# A helical minibinder against an HMA domain

The binder covers a surface of an HMA domain-containing protein made up of a short helix, neighbouring loops and lysine-bearing strands. All structures and binding effects described here are predicted by computation, and none is measured.

Target sequence: MEKAILQLETLSCPSCMQKIEGALKSVNGIDKDSIKVLFNSSKVKINFDSAVTSIEEIQKAIENVGYPVLKAKVKAA

Starting binder: GEDDDDDDDSPVQRAIDRVNEKADREIKPILDEIKRKAIAEVGGGDGLEEAMDRHWRPYKPRVERIMRRAARAVKAIIAAA

The predicted pose of the binder on its target:
Amino acid sequence: MEKAILQLETLSCPSCMQKIEGALKSVNGIDKDSIKVLFNSSKVKINFDSAVTSIEEIQKAIENVGYPVLKAKVKAA
Amino acid sequence: GEDDDDDDDSPVQRAIDRVNEKADREIKPILDEIKRKAIAEVGGGDGLEEAMDRHWRPYKPRVERIMRRAARAVKAIIAAA
Repeated sequence: MEKAILQLETLSCPSCMQKIEGALKSVNGIDKDSIKVLFNSSKVKINFDSAVTSIEEIQKAIENVGYPVLKAKVKAA
Repeated sequence: GEDDDDDDDSPVQRAIDRVNEKADREIKPILDEIKRKAIAEVGGGDGLEEAMDRHWRPYKPRVERIMRRAARAVKAIIAAA
């Protein structure tokens, strides 16, 4: 498993978090129990299997529901 | 922790992250309650997100107070660095 940390533009409402979480849960290779959407800091933290998906797929999932990703990083979990 | 150190994971940034994580821990039960009320209103189907935003409005001042406290703590950390 690897860890993705994504900085988003400022989140302004709780429905944003619901949309982001839902989008991430539909990505194959995501550890669904690891999803953390941090409202105050507008970050997403998530564990994923790099053999199945990638940081680019995770970023695309978030952007597809309308939330620009400003910075994305991958590290070993 | 140290497992974030290949970003801007300085000791200052780790302290900032800890403050913001605490704020998010305080906010999460509020967000969970908003979602429960929204589900009770619309049944968990269409309109859930709009209902969450309606139920958000009474909680917004409380959440903003938590976020302002976190922002002040972050400013103090930066000033001390």

The binder has an acidic N-terminal tail followed by two helices. Each round makes replacements in the best binder so far, called the reference, and is compared with it.

## The helices over Phe39 and Asn40

What happens with isoleucine in place of Asn20 and threonine in place of Ala23?

The variant underperforms in silico. Both positions lie in the first helix, facing the target's Asn40. Thr23 still rests against it, but Ile20 cannot make asparagine's side-chain hydrogen bond, a plausible cost. The binder's Val63 also loses the target's Phe39.

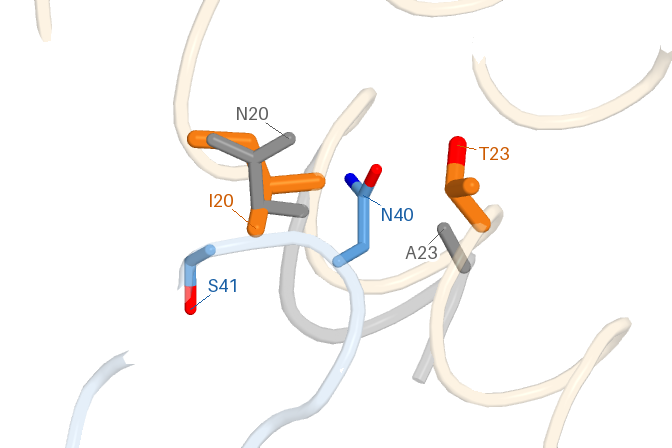
Ile20 and Thr23 near the target's Asn40 and Ser41, with old side chains gray, new ones orange and target residues blue. Here and below, any dashes link polar atoms that lie close in one sampled model; the discussion ignores those that don't recur across predictions.

What about tryptophan in place of Leu31 and asparagine in place of Glu49?

The predicted effect is negative. In the first helix, Leu31 lies against the target's Met17 and Phe39; the bulkier tryptophan trades Phe39 for Pro14. In the second helix, the shorter, neutral Asn49 keeps the target's Ser15 but loses Lys19. Either change could be responsible.

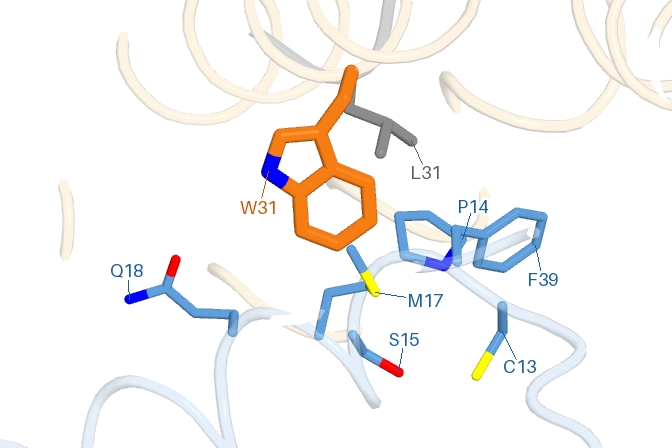
Tryptophan in place of Leu31, with the target's Pro14, Met17 and Phe39.

How does the binder fare with glutamate in place of Asp24 and leucine in place of Met67?

It is less likely to bind, by the model, and no reliable complex emerges. In the reference, Asp24 hydrogen-bonds to the backbone of the target's Phe39 and Asn40, while Met67 meets those residues from the second helix. A longer acid may overshoot that backbone, though Leu67 could also contribute.

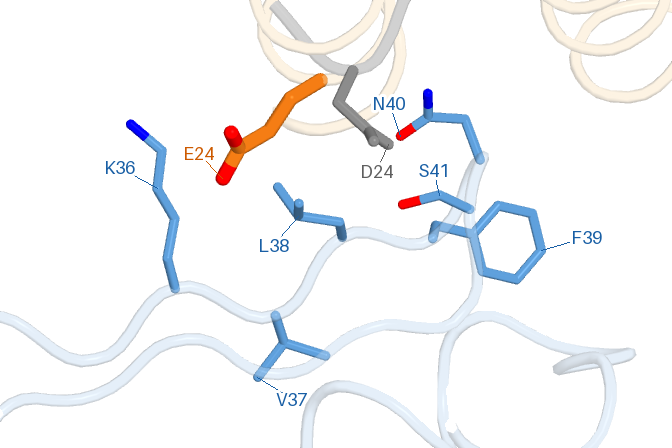
Glutamate in place of Asp24, beside the target's Leu38, Phe39 and Asn40.

## The helices around Gln18

What follows from asparagine in place of Asp5 and arginine in place of Lys35?

The prediction is essentially level, so the reference stays. Arg35, in the first helix, keeps the hydrogen bond to the target's Gln18 and adds a salt bridge to its Glu21. Asn5, in the tail, only grazes the target. An exposed charge pair may gain little over its interactions with water.

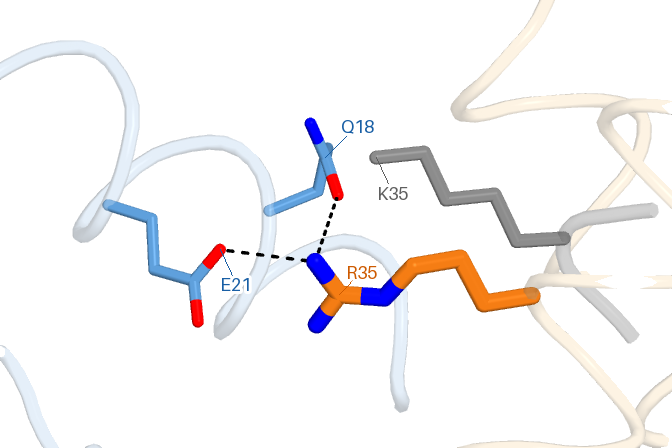
Arginine in place of Lys35, with the target's Gln18 and Glu21.

What do tyrosine in place of Leu31, glutamine in place of Glu49 and threonine in place of Met67 do?

They come out behind in the prediction. Tyr31 hydrogen-bonds to the target's Glu21 but, like tryptophan, exchanges Phe39 for Pro14, suggesting that leucine fits better than a large ring. Gln49 keeps its contacts without the negative charge, and Thr67 loses the target's Asn40, so the cause remains uncertain.

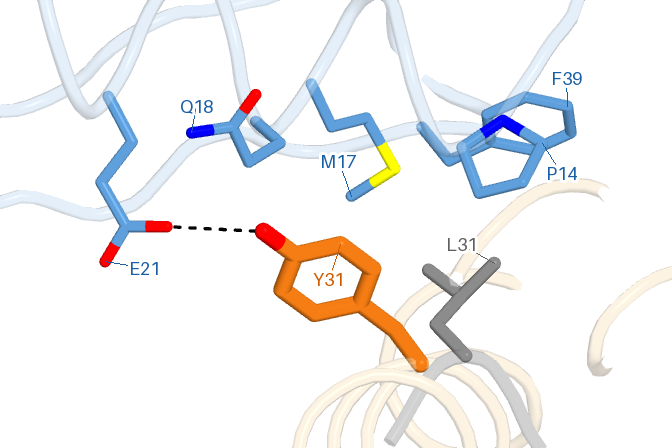
Tyrosine in place of Leu31, with the target's Pro14, Met17, Glu21 and Phe39.

What about alanine in place of Met52 and methionine in place of Val63, both in the second helix?

This pair underperforms in silico. Met52 covers the target's Pro14 and Gln18, whereas little alanine scarcely reaches Gln18. Met63 still meets the target's Phe39, but the binder's Ile27 and Trp56 lose it, and Lys35 loses its hydrogen bond. The packing appears to loosen broadly.

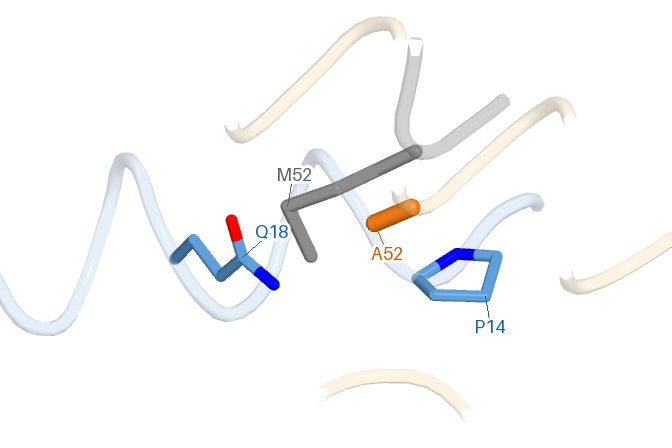
Alanine in place of Met52, with the target's Pro14 and Gln18.

## The tail and the loop-facing positions

How do asparagine in place of Asp4 and asparagine in place of Asp24 fare?

The binder is less likely to bind, by the model, and cannot be placed with confidence. Asp4 only brushes the target's Lys75, making position 24 the likelier cause. Together with the glutamate variant, this suggests that the target's loop backbone prefers both aspartate's charge and its short reach.

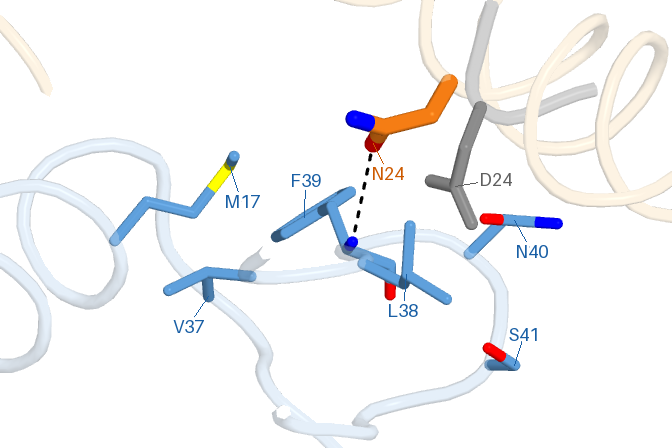
Asparagine in place of Asp24, beside the target's Phe39, Asn40 and Ser41.

What comes of leucine in place of Glu2, serine in place of Asp7 and phenylalanine in place of Met67?

The predicted effect is strongly negative, with no dependable binding arrangement. Glu2 has no lasting contact in the reference, but Asp7 forms a salt bridge with the target's Lys71. Removing tail charge could matter, as could crowding the target's Phe39 and Asn40 with a rigid ring.

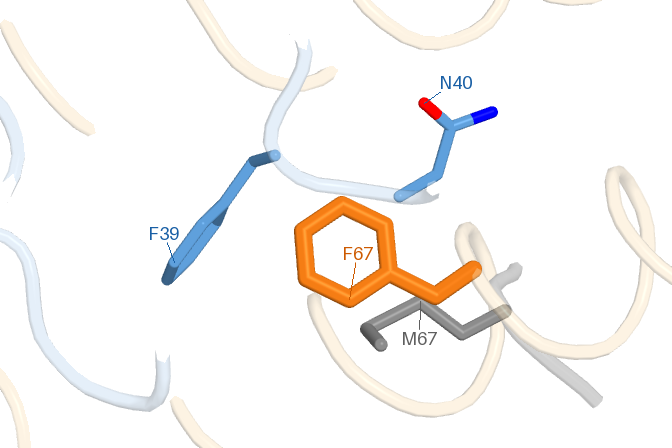
Phenylalanine in place of Met67, with the target's Phe39 and Asn40.

And phenylalanine in place of Asp3, alanine in place of Asp17 and glycine in place of Met67?

The variant performs about the same in silico and is not kept. Phe3 loses a faint contact with the target's Lys3, and position 17, in the first helix, stays clear of the target. Gly67 gives up nearly all of methionine's packing, so that packing seems dispensable, unless the other replacements compensate.

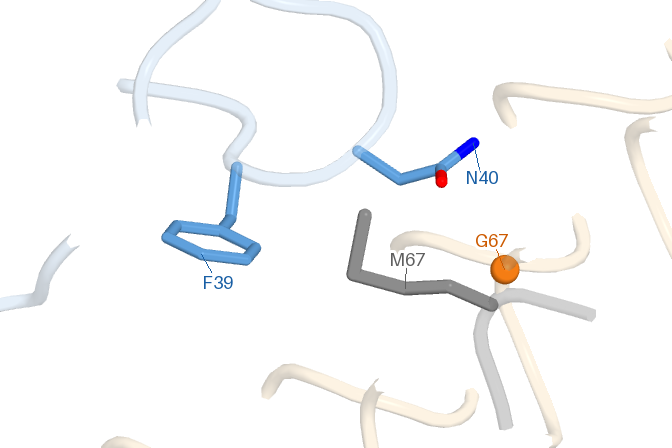
Glycine in place of Met67, with the target's Phe39 and Asn40.

What happens with glycine in place of Asp6 and aspartate in place of Met67?

The pair comes out behind in the prediction. Position 6 only skims the target's strands, before and after. Asp67 loses the target's Phe39, as glycine does, but also puts a charge near that nonpolar ring, which may be the difference.

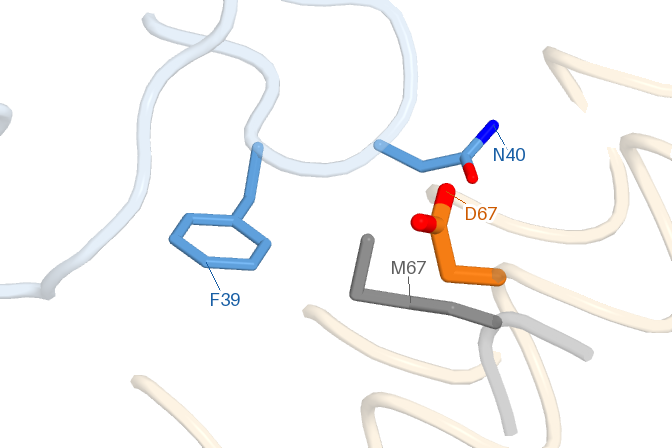
Aspartate in place of Met67, with the target's Phe39 and Asn40.

What about serine in place of Gly1 and glutamine in place of Asp5?

This variant outperforms in silico and becomes the reference. Ser1 has no lasting contact here, and position 5 merely shifts its light touch from the target's Lys75 to Lys73. These contacts do not explain the gain.

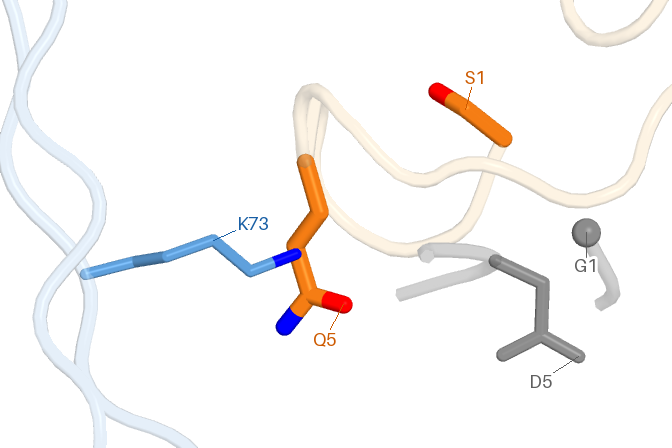
Glutamine in place of Asp5 and serine in place of Gly1, with the target's Lys73 and the old binder laid onto the new pose.

## The face over Pro14 and Ser15

How does the binder respond to tyrosine in place of Asp17 and phenylalanine in place of Trp56?

It is more likely to bind, by the model, and both replacements carry forward. The smaller ring at 56, in the second helix, keeps the target's Pro14 and releases Phe39, while Tyr17 makes no stable contact. In the tail, Asp3 and Asp4 gain salt bridges to the target's Lys3 and Lys45, respectively. These may help, but neither replacement can be credited alone.

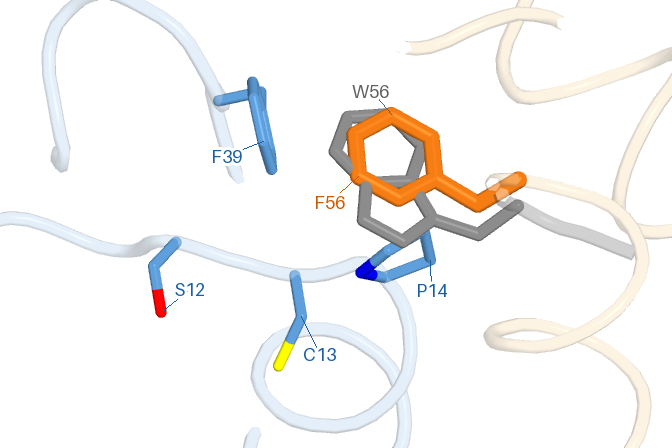
Phenylalanine in place of Trp56, with the target's Pro14 and Phe39.

What do arginine in place of Glu49 and lysine in place of Met67 do?

They come out far behind in the prediction. Arg49 still touches the target's Ser15, Gln18 and Lys19, but now sets a positive charge beside that lysine. Lys67 retains only glancing contacts and brings charge near the target's Phe39. Both are plausible penalties.

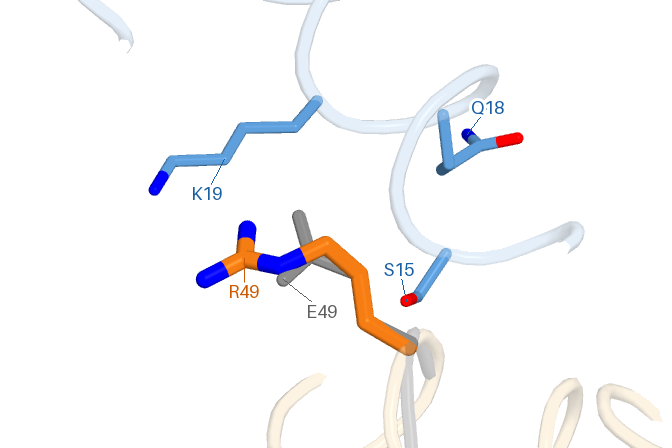
Arginine in place of Glu49, with the target's Ser15, Gln18 and Lys19.

What follows from threonine in place of Asn20, histidine in place of Asp53 and tryptophan in place of Met67?

The variant underperforms badly in silico, leaving no trustworthy complex. In the reference, Asn20 hydrogen-bonds to the target's Asn40, and Asp53, in the second helix, bonds to both the backbone and side chain of its Ser15. Disturbing these bonds or adding bulk at 67 could each explain the drop.

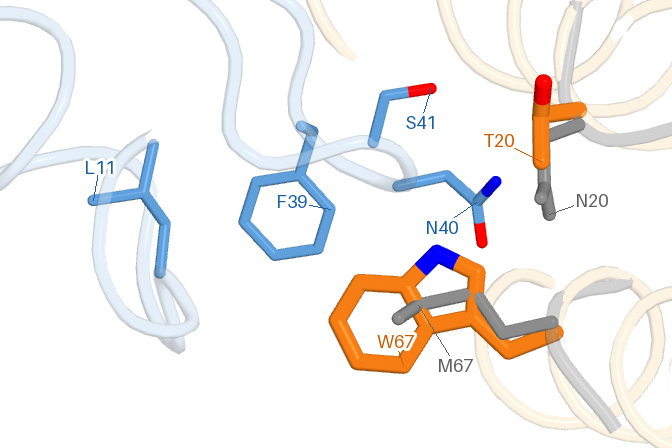
Tryptophan in place of Met67 and threonine in place of Asn20, near the target's Phe39 and Asn40, with the variant laid onto the earlier design's pose.

## The periphery and the Ser15 contact

What about proline in place of Ser10, aspartate in place of Glu21 and arginine in place of Lys75?

The predicted effect is positive, making this the reference. Of these binder positions, only Asp21, in the first helix, reaches the target, just grazing Lys45. Proline might steady the junction between tail and helix, but the contacts offer no clear explanation.

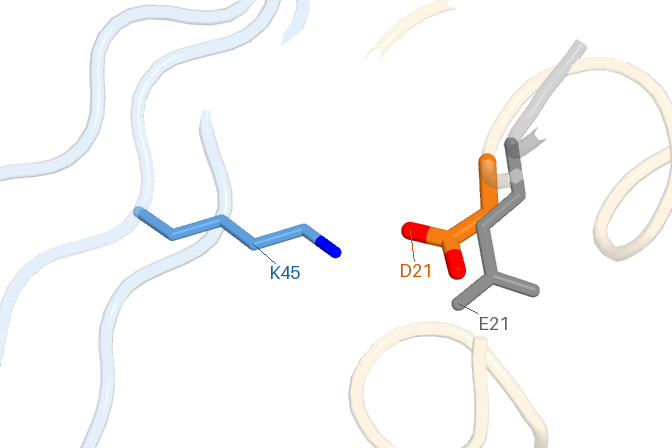
Aspartate in place of the binder's Glu21, with the target's Lys45.

How do aspartate in place of Glu41, alanine in place of Glu50 and methionine in place of Glu64 fare?

The predicted effect is neutral, and the reference stands. None of these helical positions engages the target before or after, which probably explains the tolerance.

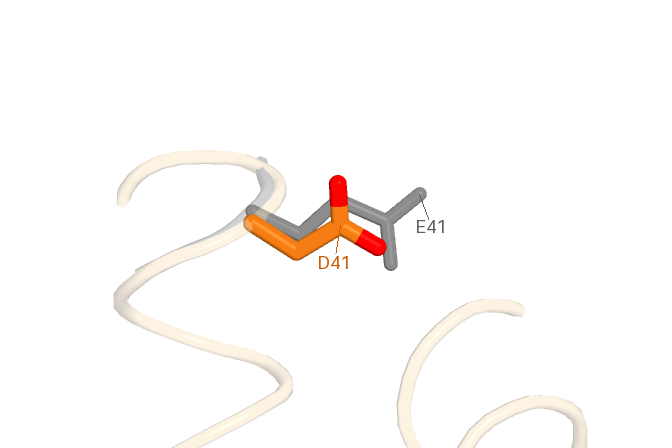
Aspartate in place of Glu41, with no target residue close enough to draw.

And valine in place of Ile34 with leucine in place of Arg57?

The variant is about as likely to bind, by the model, and is not adopted. These positions, one in each helix, hold no lasting target contact with either side chain.

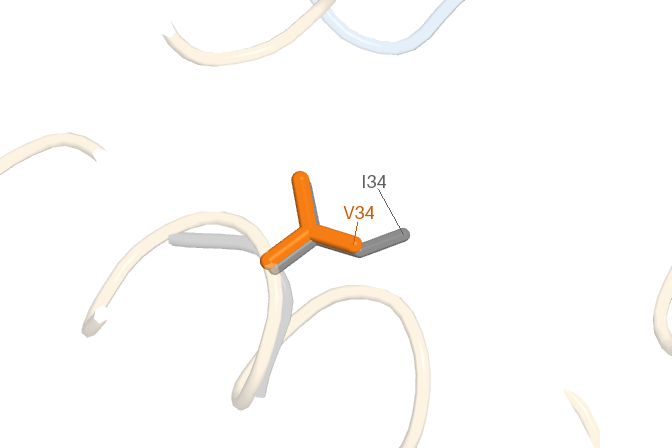
Valine in place of Ile34, with no target residue near enough to show.

What happens with serine in place of Leu48 and glutamine in place of Asp53?

The binder comes out far behind in the prediction. The longer, uncharged Gln53 loses the hydrogen bonds to the target's Ser15, probably a major cost. Ser48, also in the second helix, loses a faint contact with the target's Gln18 and may weaken the binder's own packing. Glu49 slips off the target's Gln18 and Lys19, while Leu31 gains Pro14.

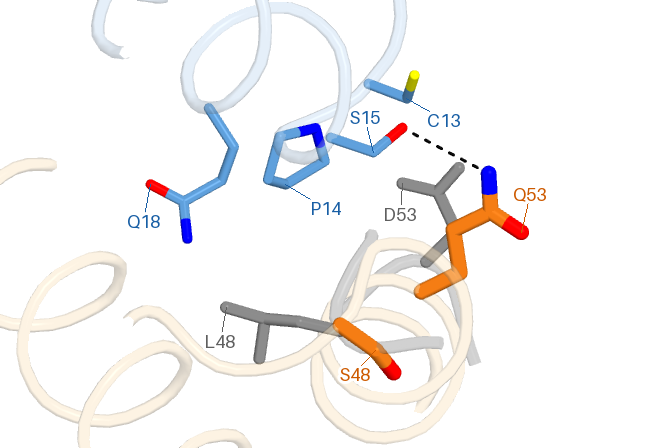
Glutamine in place of Asp53 and serine in place of Leu48, with the target's Pro14, Ser15 and Gln18.

## The whole interface

The best design carries Ser1, Gln5, Pro10, Tyr17, Asp21, Phe56 and Arg75. It comes out far ahead of the starting binder in the prediction, with a confidently modelled interface.

Final binder: SEDDQDDDDPPVQRAIYRVNDKADREIKPILDEIKRKAIAEVGGGDGLEEAMDRHFRPYKPRVERIMRRAARAVRAIIAAA

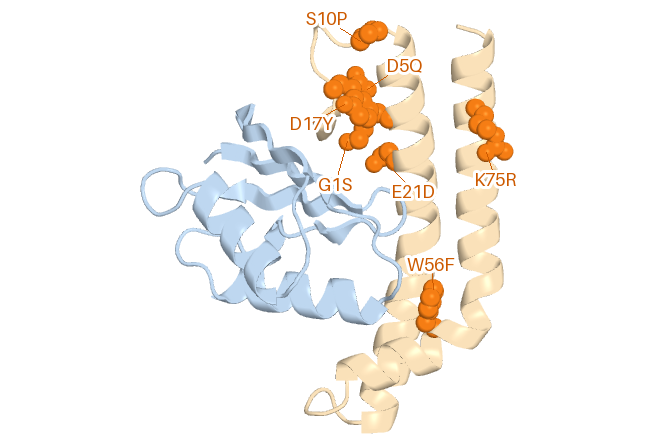
The whole final complex, with the target pale blue, the binder pale orange and side chains that differ from the start as orange spheres.

What does this target want from a binder?

Every replacement is tested in company, so individual preferences are inferences. The predictions favor short acids at binder positions 24 and 53, bonding to the target's Phe39–Ser41 backbone and Ser15, respectively. They also favor Asn20 against the target's Asn40, Glu49 near its Lys19, and lysine or arginine at 35 for its Gln18.

Nonpolar packing comes from the binder's Ile27, Leu31 and Val63 around the target's Phe39, and from Met52 and Phe56 over its Pro14. In the tail, Asp3 and Asp4 pair with the target's Lys3, Lys43 and Lys45.

The predictions argue against lengthening or neutralizing the acids at 24 and 53, large rings at 31, positive charge at 49, shrinking Met52, and charged or aromatic side chains at 67.